Substitutions in a minibinder against a phage tail assembly protein

The target is a phage tail assembly protein from Paenibacillaceae: MENYTLLRPIDFEGERVTEISYDLESLNGGDMLAIERQFLNTSNGNQYIMVKETTKEFQVYVLAKAAGKPVEFFFALKAQDFSQLTMRVNNFFIEAELATMAQAEQQS

The starting design is an 84-residue minibinder: SEEEFRKVLRRFKRFAEEAEEEYREKGKASPERVEEMEEEYYEIIAEFLELRARNPGEVNAEIVELFKEYYRRAARTIERFLRQ

Predicted starting complex, target first:
């Protein structure tokens, strides 16, 4: 469980928001399939993107699932907070990829 | 080829070093400038991952450690700019 304190608090659906709790580690295969389907359905061009994890659109869908919040919540964030949170998602996938590379080396 | 990976790593090293130098000299950057840095950061990562997908057996321990170093240095620096 991760917690992020907003640099620029917002009001969303009548409540003042100063922080966001999310859990990227809790996402399972079903969650990832749903996220991928959402990403592909948003635009026809998305099916041609080889590394979707580096796109802000995919990262927002991941955040929404991990926080249990609608994507509209993240669209309402101020730019600095939006960029910070989406970069954390990218880094989460990169750290996972690095672990995979290290394991493949040990087995070969 | 391994040369393709090293070319991307040299680009990432230069990017990370230039970002660190800019932060050291200026301590801040315009939102437009930070967006440019993010775009290049993501572009380099995407290029590396695409190369890995096409050449999975050519990634050795040294390439992994260099990518890890440059990725983390660049990420840390961009996060500092974002907090300003």
């Amino acid at each position: 469980m991760e917690n992020y304190t907003l640099l620029r608090p917002i009001d969303f659906e009548g409540e003042r928001v100063t922080e966001i709790s999310y859990d990227l580690e809790s996402l399972n295969g079903g969650d990832m399939l749903a996220i991928e389907r959402q990403f592909l359905n948003t635009s026809n061009g998305n099916q041609y993107i080889m590394v979707k994890e580096t796109t802000k659109e995919f990262q927002v869908y991941v955040l929404a699932k991990a926080a249990g919040k609608p994507v509209e919540f993240f669209f309402a964030l101020k730019a600095q907070d939006f960029s910070q949170l989406t970069m954390r998602v990218n880094n989460f996938f990169i750290e996972a990829e690095l672990a995979t590379m290290a394991q493949a080396e040990q087995q070969s | 080829s391994e040369e393709e990976f090293r070319k991307v790593l040299r680009r990432f090293k230069r990017f990370a070093e230039e970002a660190e130098e800019e932060y050291r000299e200026k301590g801040k950057a315009s939102p437009e400038r930070v967006e440019e840095m993010e775009e290049e950061y993501y572009e380099i990562i995407a290029e590396f991952l695409e190369l890995r997908a096409r050449n999975p057996g050519e990634v050795n321990a040294e390439i992994v450690e260099l990518f890890k170093e440059y990725y983390r240095r660049a990420a840390r620096t961009i996060e500092r700019f974002l907090r300003q």

The site is mostly helical, with hydrophobic target residues Met87, Ile94, Leu98 and Met101 lying among polar Lys56, Asn91, Glu95 and Glu97. Binder helices 2 and 3 cover this surface and reach the target loop bearing Met50 and Val51. All structures and binding effects here are computed, not measured. Each step modifies the template, meaning the best design so far.

Step 1. Q: Binder Glu79, in helix 3, hydrogen-bonds to target Asn91. What does E79M do? A: Predicted binding is about unchanged, and the template stays. Methionine rests against target Gln84, Met87 and Arg88, so new packing may offset the lost bond.

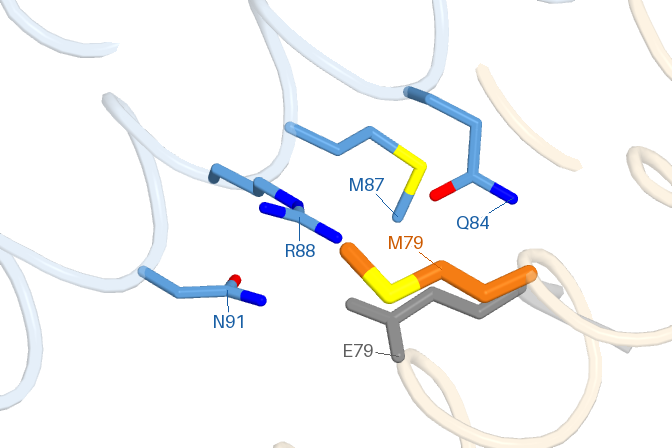
E79M beside target Gln84, Met87, Arg88 and Asn91, with the old side chain gray, the new one orange and target residues blue. These views use one predicted model apiece and draw its polar contacts as dashes; the description keeps to bonds found in a majority of the models.

Step 2. Q: In binder helix 2, Tyr42 touches target Thr54 and Asn90 and hydrogen-bonds to Lys56. Binder Arg52 pairs with target Glu97 and touches Met101. How does Y42E+R52L fare? A: Predicted affinity falls sharply. No reliable bound arrangement emerges, so new contacts cannot be read. Removing two polar anchors together may be the cause.

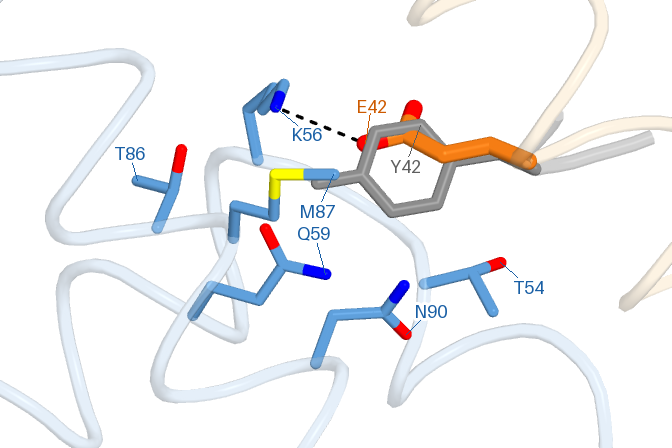
Y42E near target Thr54, Lys56 and Asn90.

Step 3. Q: Binder Ala61 and Val64, in helix 3, touch target Glu105 and Met101 respectively. What follows from A61D+V64F? A: The design ranks lower. Phenylalanine reaches target Leu98, Met101 and Ala102, but aspartate sits near the negative Glu105, and two contacts elsewhere disappear. Repulsion or added bulk could be responsible.

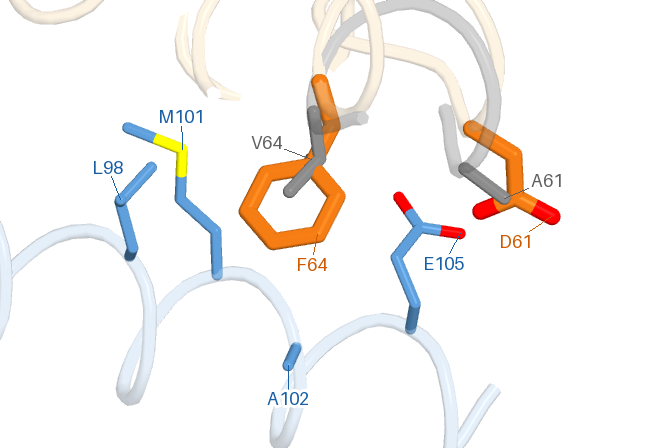
A61D+V64F with target Leu98, Met101, Ala102 and Glu105.

Step 4. Q: Binder Leu82, late in helix 3, lies against target Ser83 and Gln84, and its backbone hydrogen-bonds to Gln80. What happens with L82V? A: Computed binding goes down. Valine keeps only target Gln84, and binder Glu79 loses its bond to target Asn91. The shorter side chain probably lacks the reach to seat this helix end.

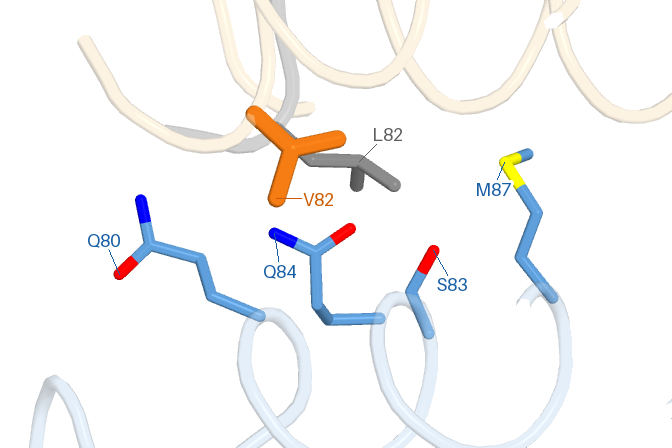
L82V with target Gln80, Ser83 and Gln84.

Step 5. Q: Binder Tyr42 contacts target Thr54, Lys56 and Asn90, while binder Arg72, in helix 3, forms a salt bridge with target Glu95. How does Y42E+R72K compare? A: The modelled interaction gets weaker. Glutamate pairs with target Lys56 but lacks the ring's packing, and lysine only grazes target Glu95. One new salt bridge apparently cannot cover these losses.

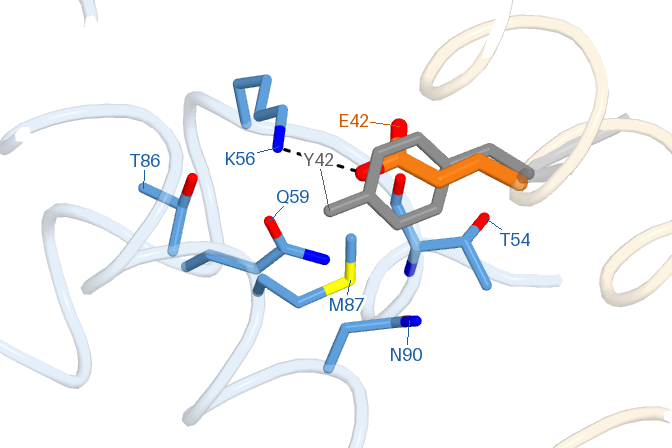
Y42E beside target Thr54, Lys56 and Asn90.

Step 6. Q: In helix 2, binder Ile45 touches target Ile94, and binder Arg52 meets target Glu97 and Met101. What does I45F+R52M do? A: Predicted binding is reduced. Phenylalanine still meets target Ile94 and methionine touches Leu98 and Met101, but the salt bridge is gone and the binder shifts position. Either the larger ring or the missing charge might unsettle it.

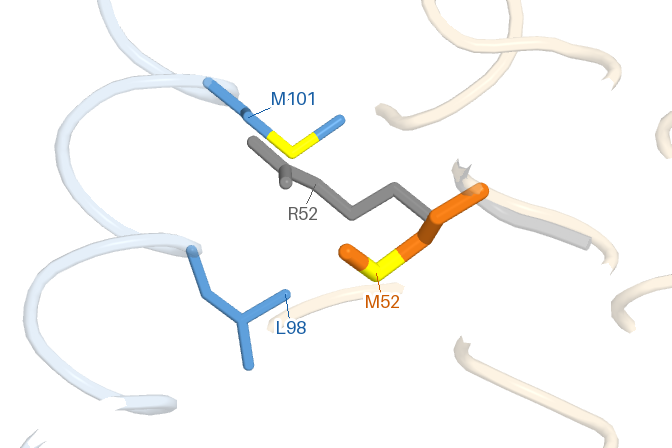
R52M near target Leu98 and Met101, with the old binder overlaid on the new pose.

Step 7. Q: Binder Arg52 pairs with target Glu97, while its helix neighbour Ala53 just brushes target Met50. What follows from R52K+A53R? A: Predicted affinity rises, and this becomes the template. Lysine preserves the old contacts. Binder Arg53 hydrogen-bonds to the target Met50 backbone and forms salt bridges with target Glu53 and Glu97. Binder Ile45 and Arg54 also gain packing. A long cation plausibly suits this acidic patch, though neither substitution is tested alone.

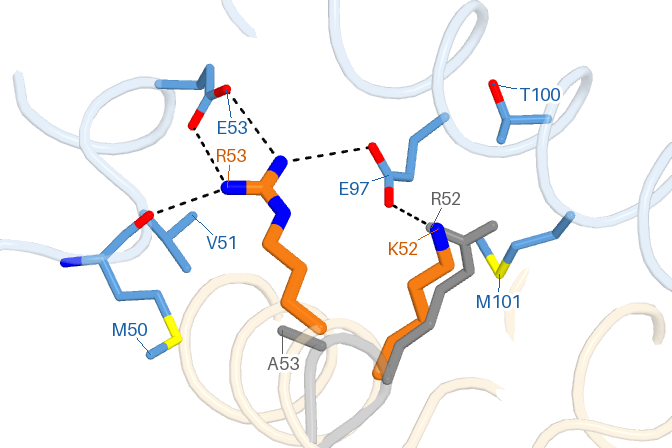
R52K+A53R with target Met50, Glu53, Glu97 and Met101.

Step 8. Q: In helix 3, binder Lys68 rests on target Leu98, and binder Ala75 skims target Met87 and Asn91. How does K68Y+A75G fare? A: It ranks lower. Tyrosine keeps the Leu98 contact, but binder Tyr41 and Tyr71 lose hydrogen bonds to target Asn91 and Glu95 respectively. Glycine may loosen the helix, or the new ring may disturb its neighbours.

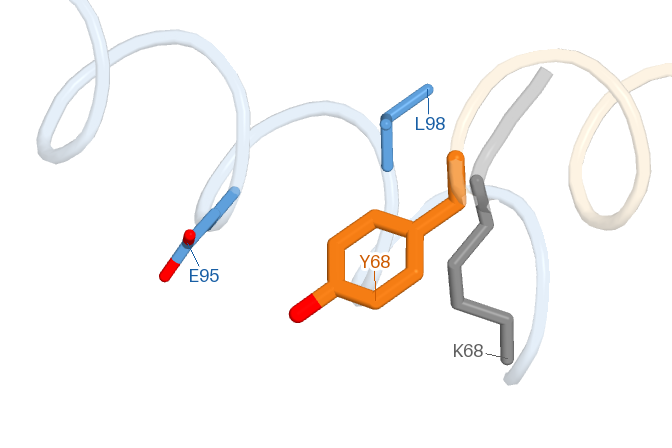
K68Y with target Glu95 and Leu98.

Step 9. Q: Binder Ala46, in helix 2, touches target Thr54, and binder Glu79 now only grazes target Gln84, Met87 and Asn91. What happens with A46S+E79M? A: Computed binding goes up, and both substitutions enter the template. Serine hydrogen-bonds to target Thr54, while methionine lies against Met87 and Arg88. Since E79M alone makes little difference in step 1, serine may contribute, but the templates differ.

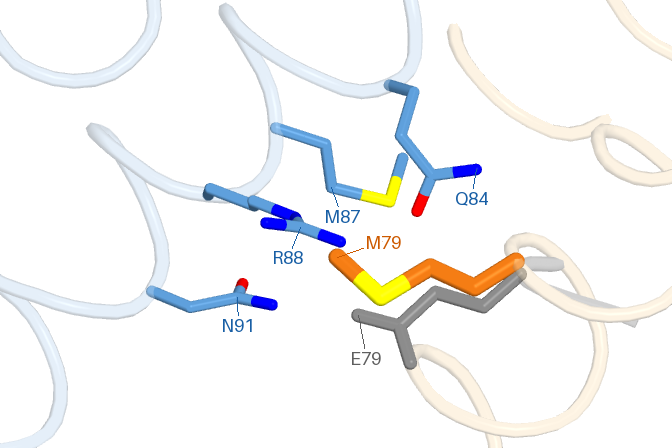
E79M with target Gln84, Met87, Arg88 and Asn91.

Step 10. Q: Binder Phe48, in helix 2, covers target Met101, and binder Phe67, in helix 3, covers target Ile94 and Leu98. What does F48I+F67I do? A: Predicted affinity falls. Binder Ile48 makes no lasting target contact, and Ile67 keeps only target Leu98. The smaller side chains probably fill this hydrophobic stretch less well.

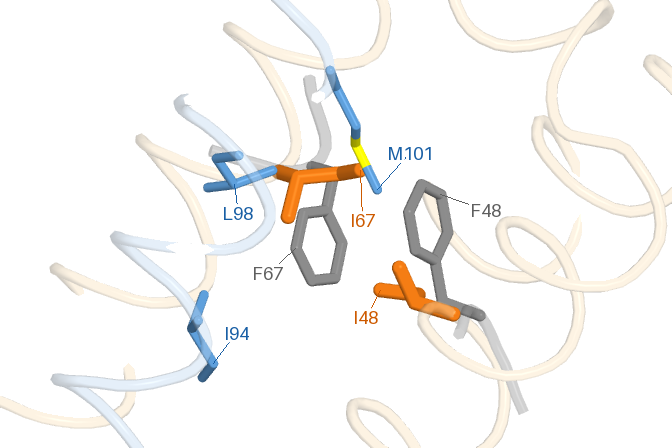
F48I+F67I with target Ile94, Leu98 and Met101.

Step 11. Q: Binder Glu21, in helix 1, has no stable target contact. How does E21R compare? A: It ranks about level and is not kept. Arginine also finds no partner on the target, which likely explains why reversing the charge matters little.

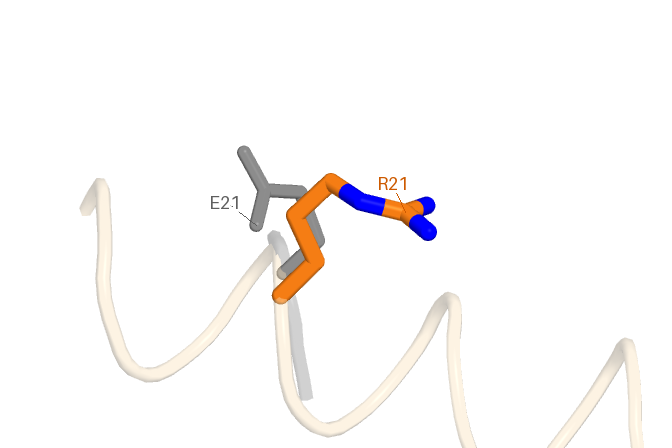
E21R, with no target residue near enough to draw.

Step 12. Q: In helix 2, binder Glu50 touches target Met50 and Val51, and binder Arg53 engages target Met50, Glu53 and Glu97. What follows from E50Q+R53A? A: The modelled interaction gets much weaker. Glutamine retains the loop packing, but alanine loses all of arginine's contacts, and binder Ile45, Ser46 and Arg54 lose contacts too. Together with step 7, this suggests that Arg53 is a key anchor, although E50Q may share the cost.

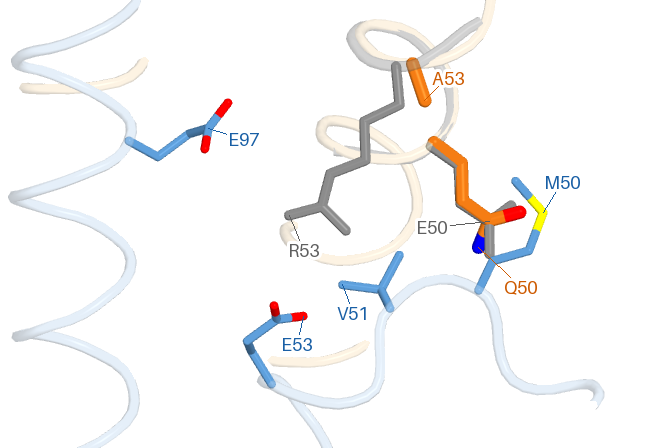
E50Q+R53A with target Met50, Val51, Glu53 and Glu97.

Step 13. Q: Binder Glu38, in helix 2, pairs with target Lys56, hydrogen-bonds to Ser83 and touches Met87. The binder's terminal Gln84 brushes target Gln80. What happens with E38R+Q84M? A: Predicted binding is essentially unchanged, so the template stands. Arginine hydrogen-bonds to target Ser83 and Thr86 but sits near positive Lys56, while methionine only skims Gln80. Binder Glu35 and Glu39 now pair with target Lys56, perhaps offsetting contacts lost by binder Tyr42, Ile45 and Ser46.

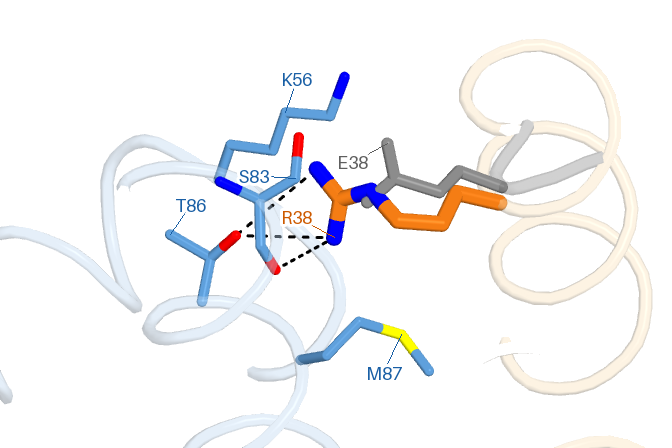
E38R with target Lys56, Ser83, Thr86 and Met87.

Step 14. Q: Binder Ala75 lightly touches target Met87 and Asn91. How does A75S fare? A: Predicted binding is improved, and serine joins the template. It hydrogen-bonds to target Asn91. Elsewhere, binder Tyr42 gains target Met87, and binder Glu38 loses its salt bridge. A small hydroxyl probably complements the asparagine amide without crowding it.

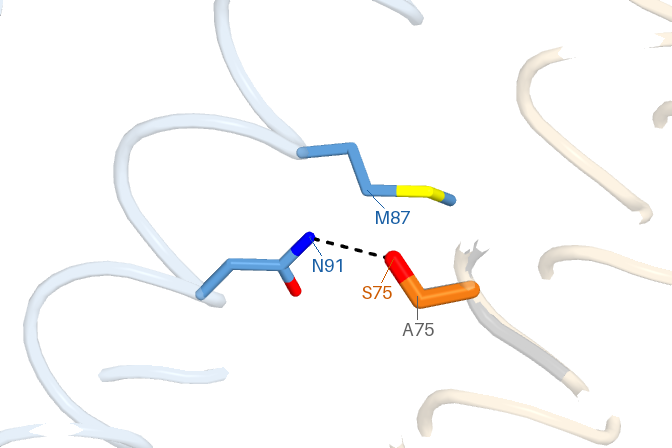
A75S with target Met87 and Asn91.

Step 15. Q: Binder Val64 lies against target Met101. What does V64I do? A: Computed binding holds roughly steady, and valine stays. Isoleucine additionally reaches target Glu105, but an extra carbon against a charged residue seems to offer little.

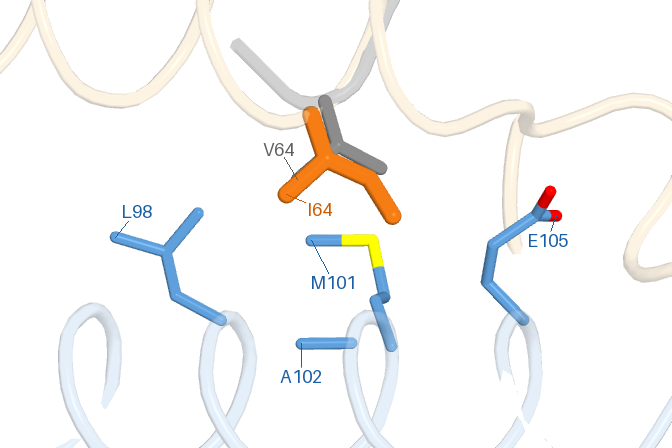
V64I with target Leu98, Met101 and Glu105.

Step 16. Q: Binder loop residue Glu58 has no lasting target contact. Binder Tyr71, in helix 3, nestles among target Asn91, Ile94, Glu95 and Leu98, hydrogen-bonding to Glu95 and the Asn91 backbone. How does E58A+Y71F compare? A: Predicted affinity falls. Alanine stays out of contact, while phenylalanine keeps the packing but loses both bonds. Binder Arg53 also loses its bridge to target Glu97. The missing hydroxyl is the likelier cause, though it is not isolated.

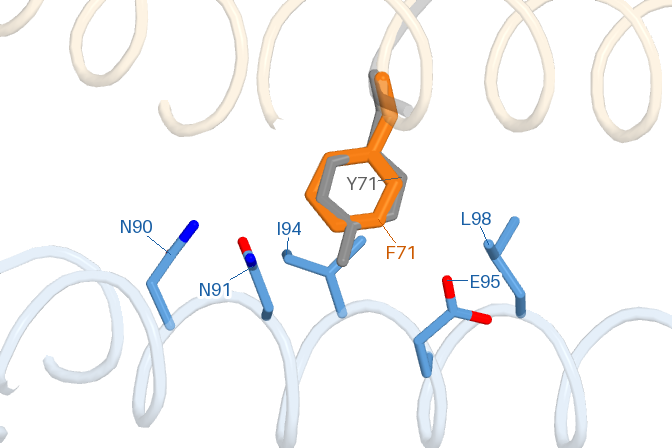
Y71F with target Asn91, Ile94, Glu95 and Leu98.

The best design overall comes from step 14. It carries A46S+R52K+A53R+A75S+E79M, ranks far higher than the start and has a confidently predicted interface: SEEEFRKVLRRFKRFAEEAEEEYREKGKASPERVEEMEEEYYEIISEFLELKRRNPGEVNAEIVELFKEYYRRASRTIMRFLRQ

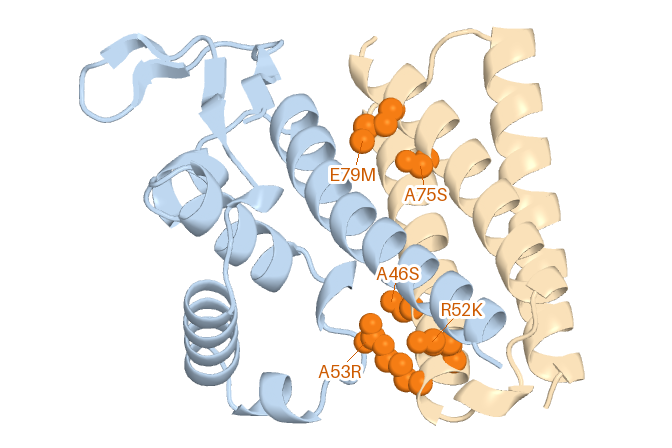
The final complex, with the target pale blue, the binder pale orange and side chains that differ from the start as orange spheres.

The predictions favor hydrophobic packing bordered by well-placed polar groups. On binder helix 2, they favor tyrosines at 41 and 42 toward target Met87, Asn91 and Lys56, and long positive side chains at 52 and 53, especially Arg53, toward target Glu53 and Glu97. Binder Ile45, Phe48 and Phe67 cover target Ile94, Leu98 and Met101. On helix 3, they favor Tyr71 and Ser75 hydroxyls toward target Asn91, Arg72 toward target Glu95, and leucine's reach at 82. Support for binder Ser46 and Met79 is less direct, and the Ser46 hydrogen bond is not a steady feature of the final model.

Judging mostly from paired substitutions, the predictions disfavor shrinking the binder's interface rings or Leu82, removing the positive charge at 52 or 53, dropping the Tyr71 hydroxyl, placing glycine at 75, or setting an acid beside target Glu105.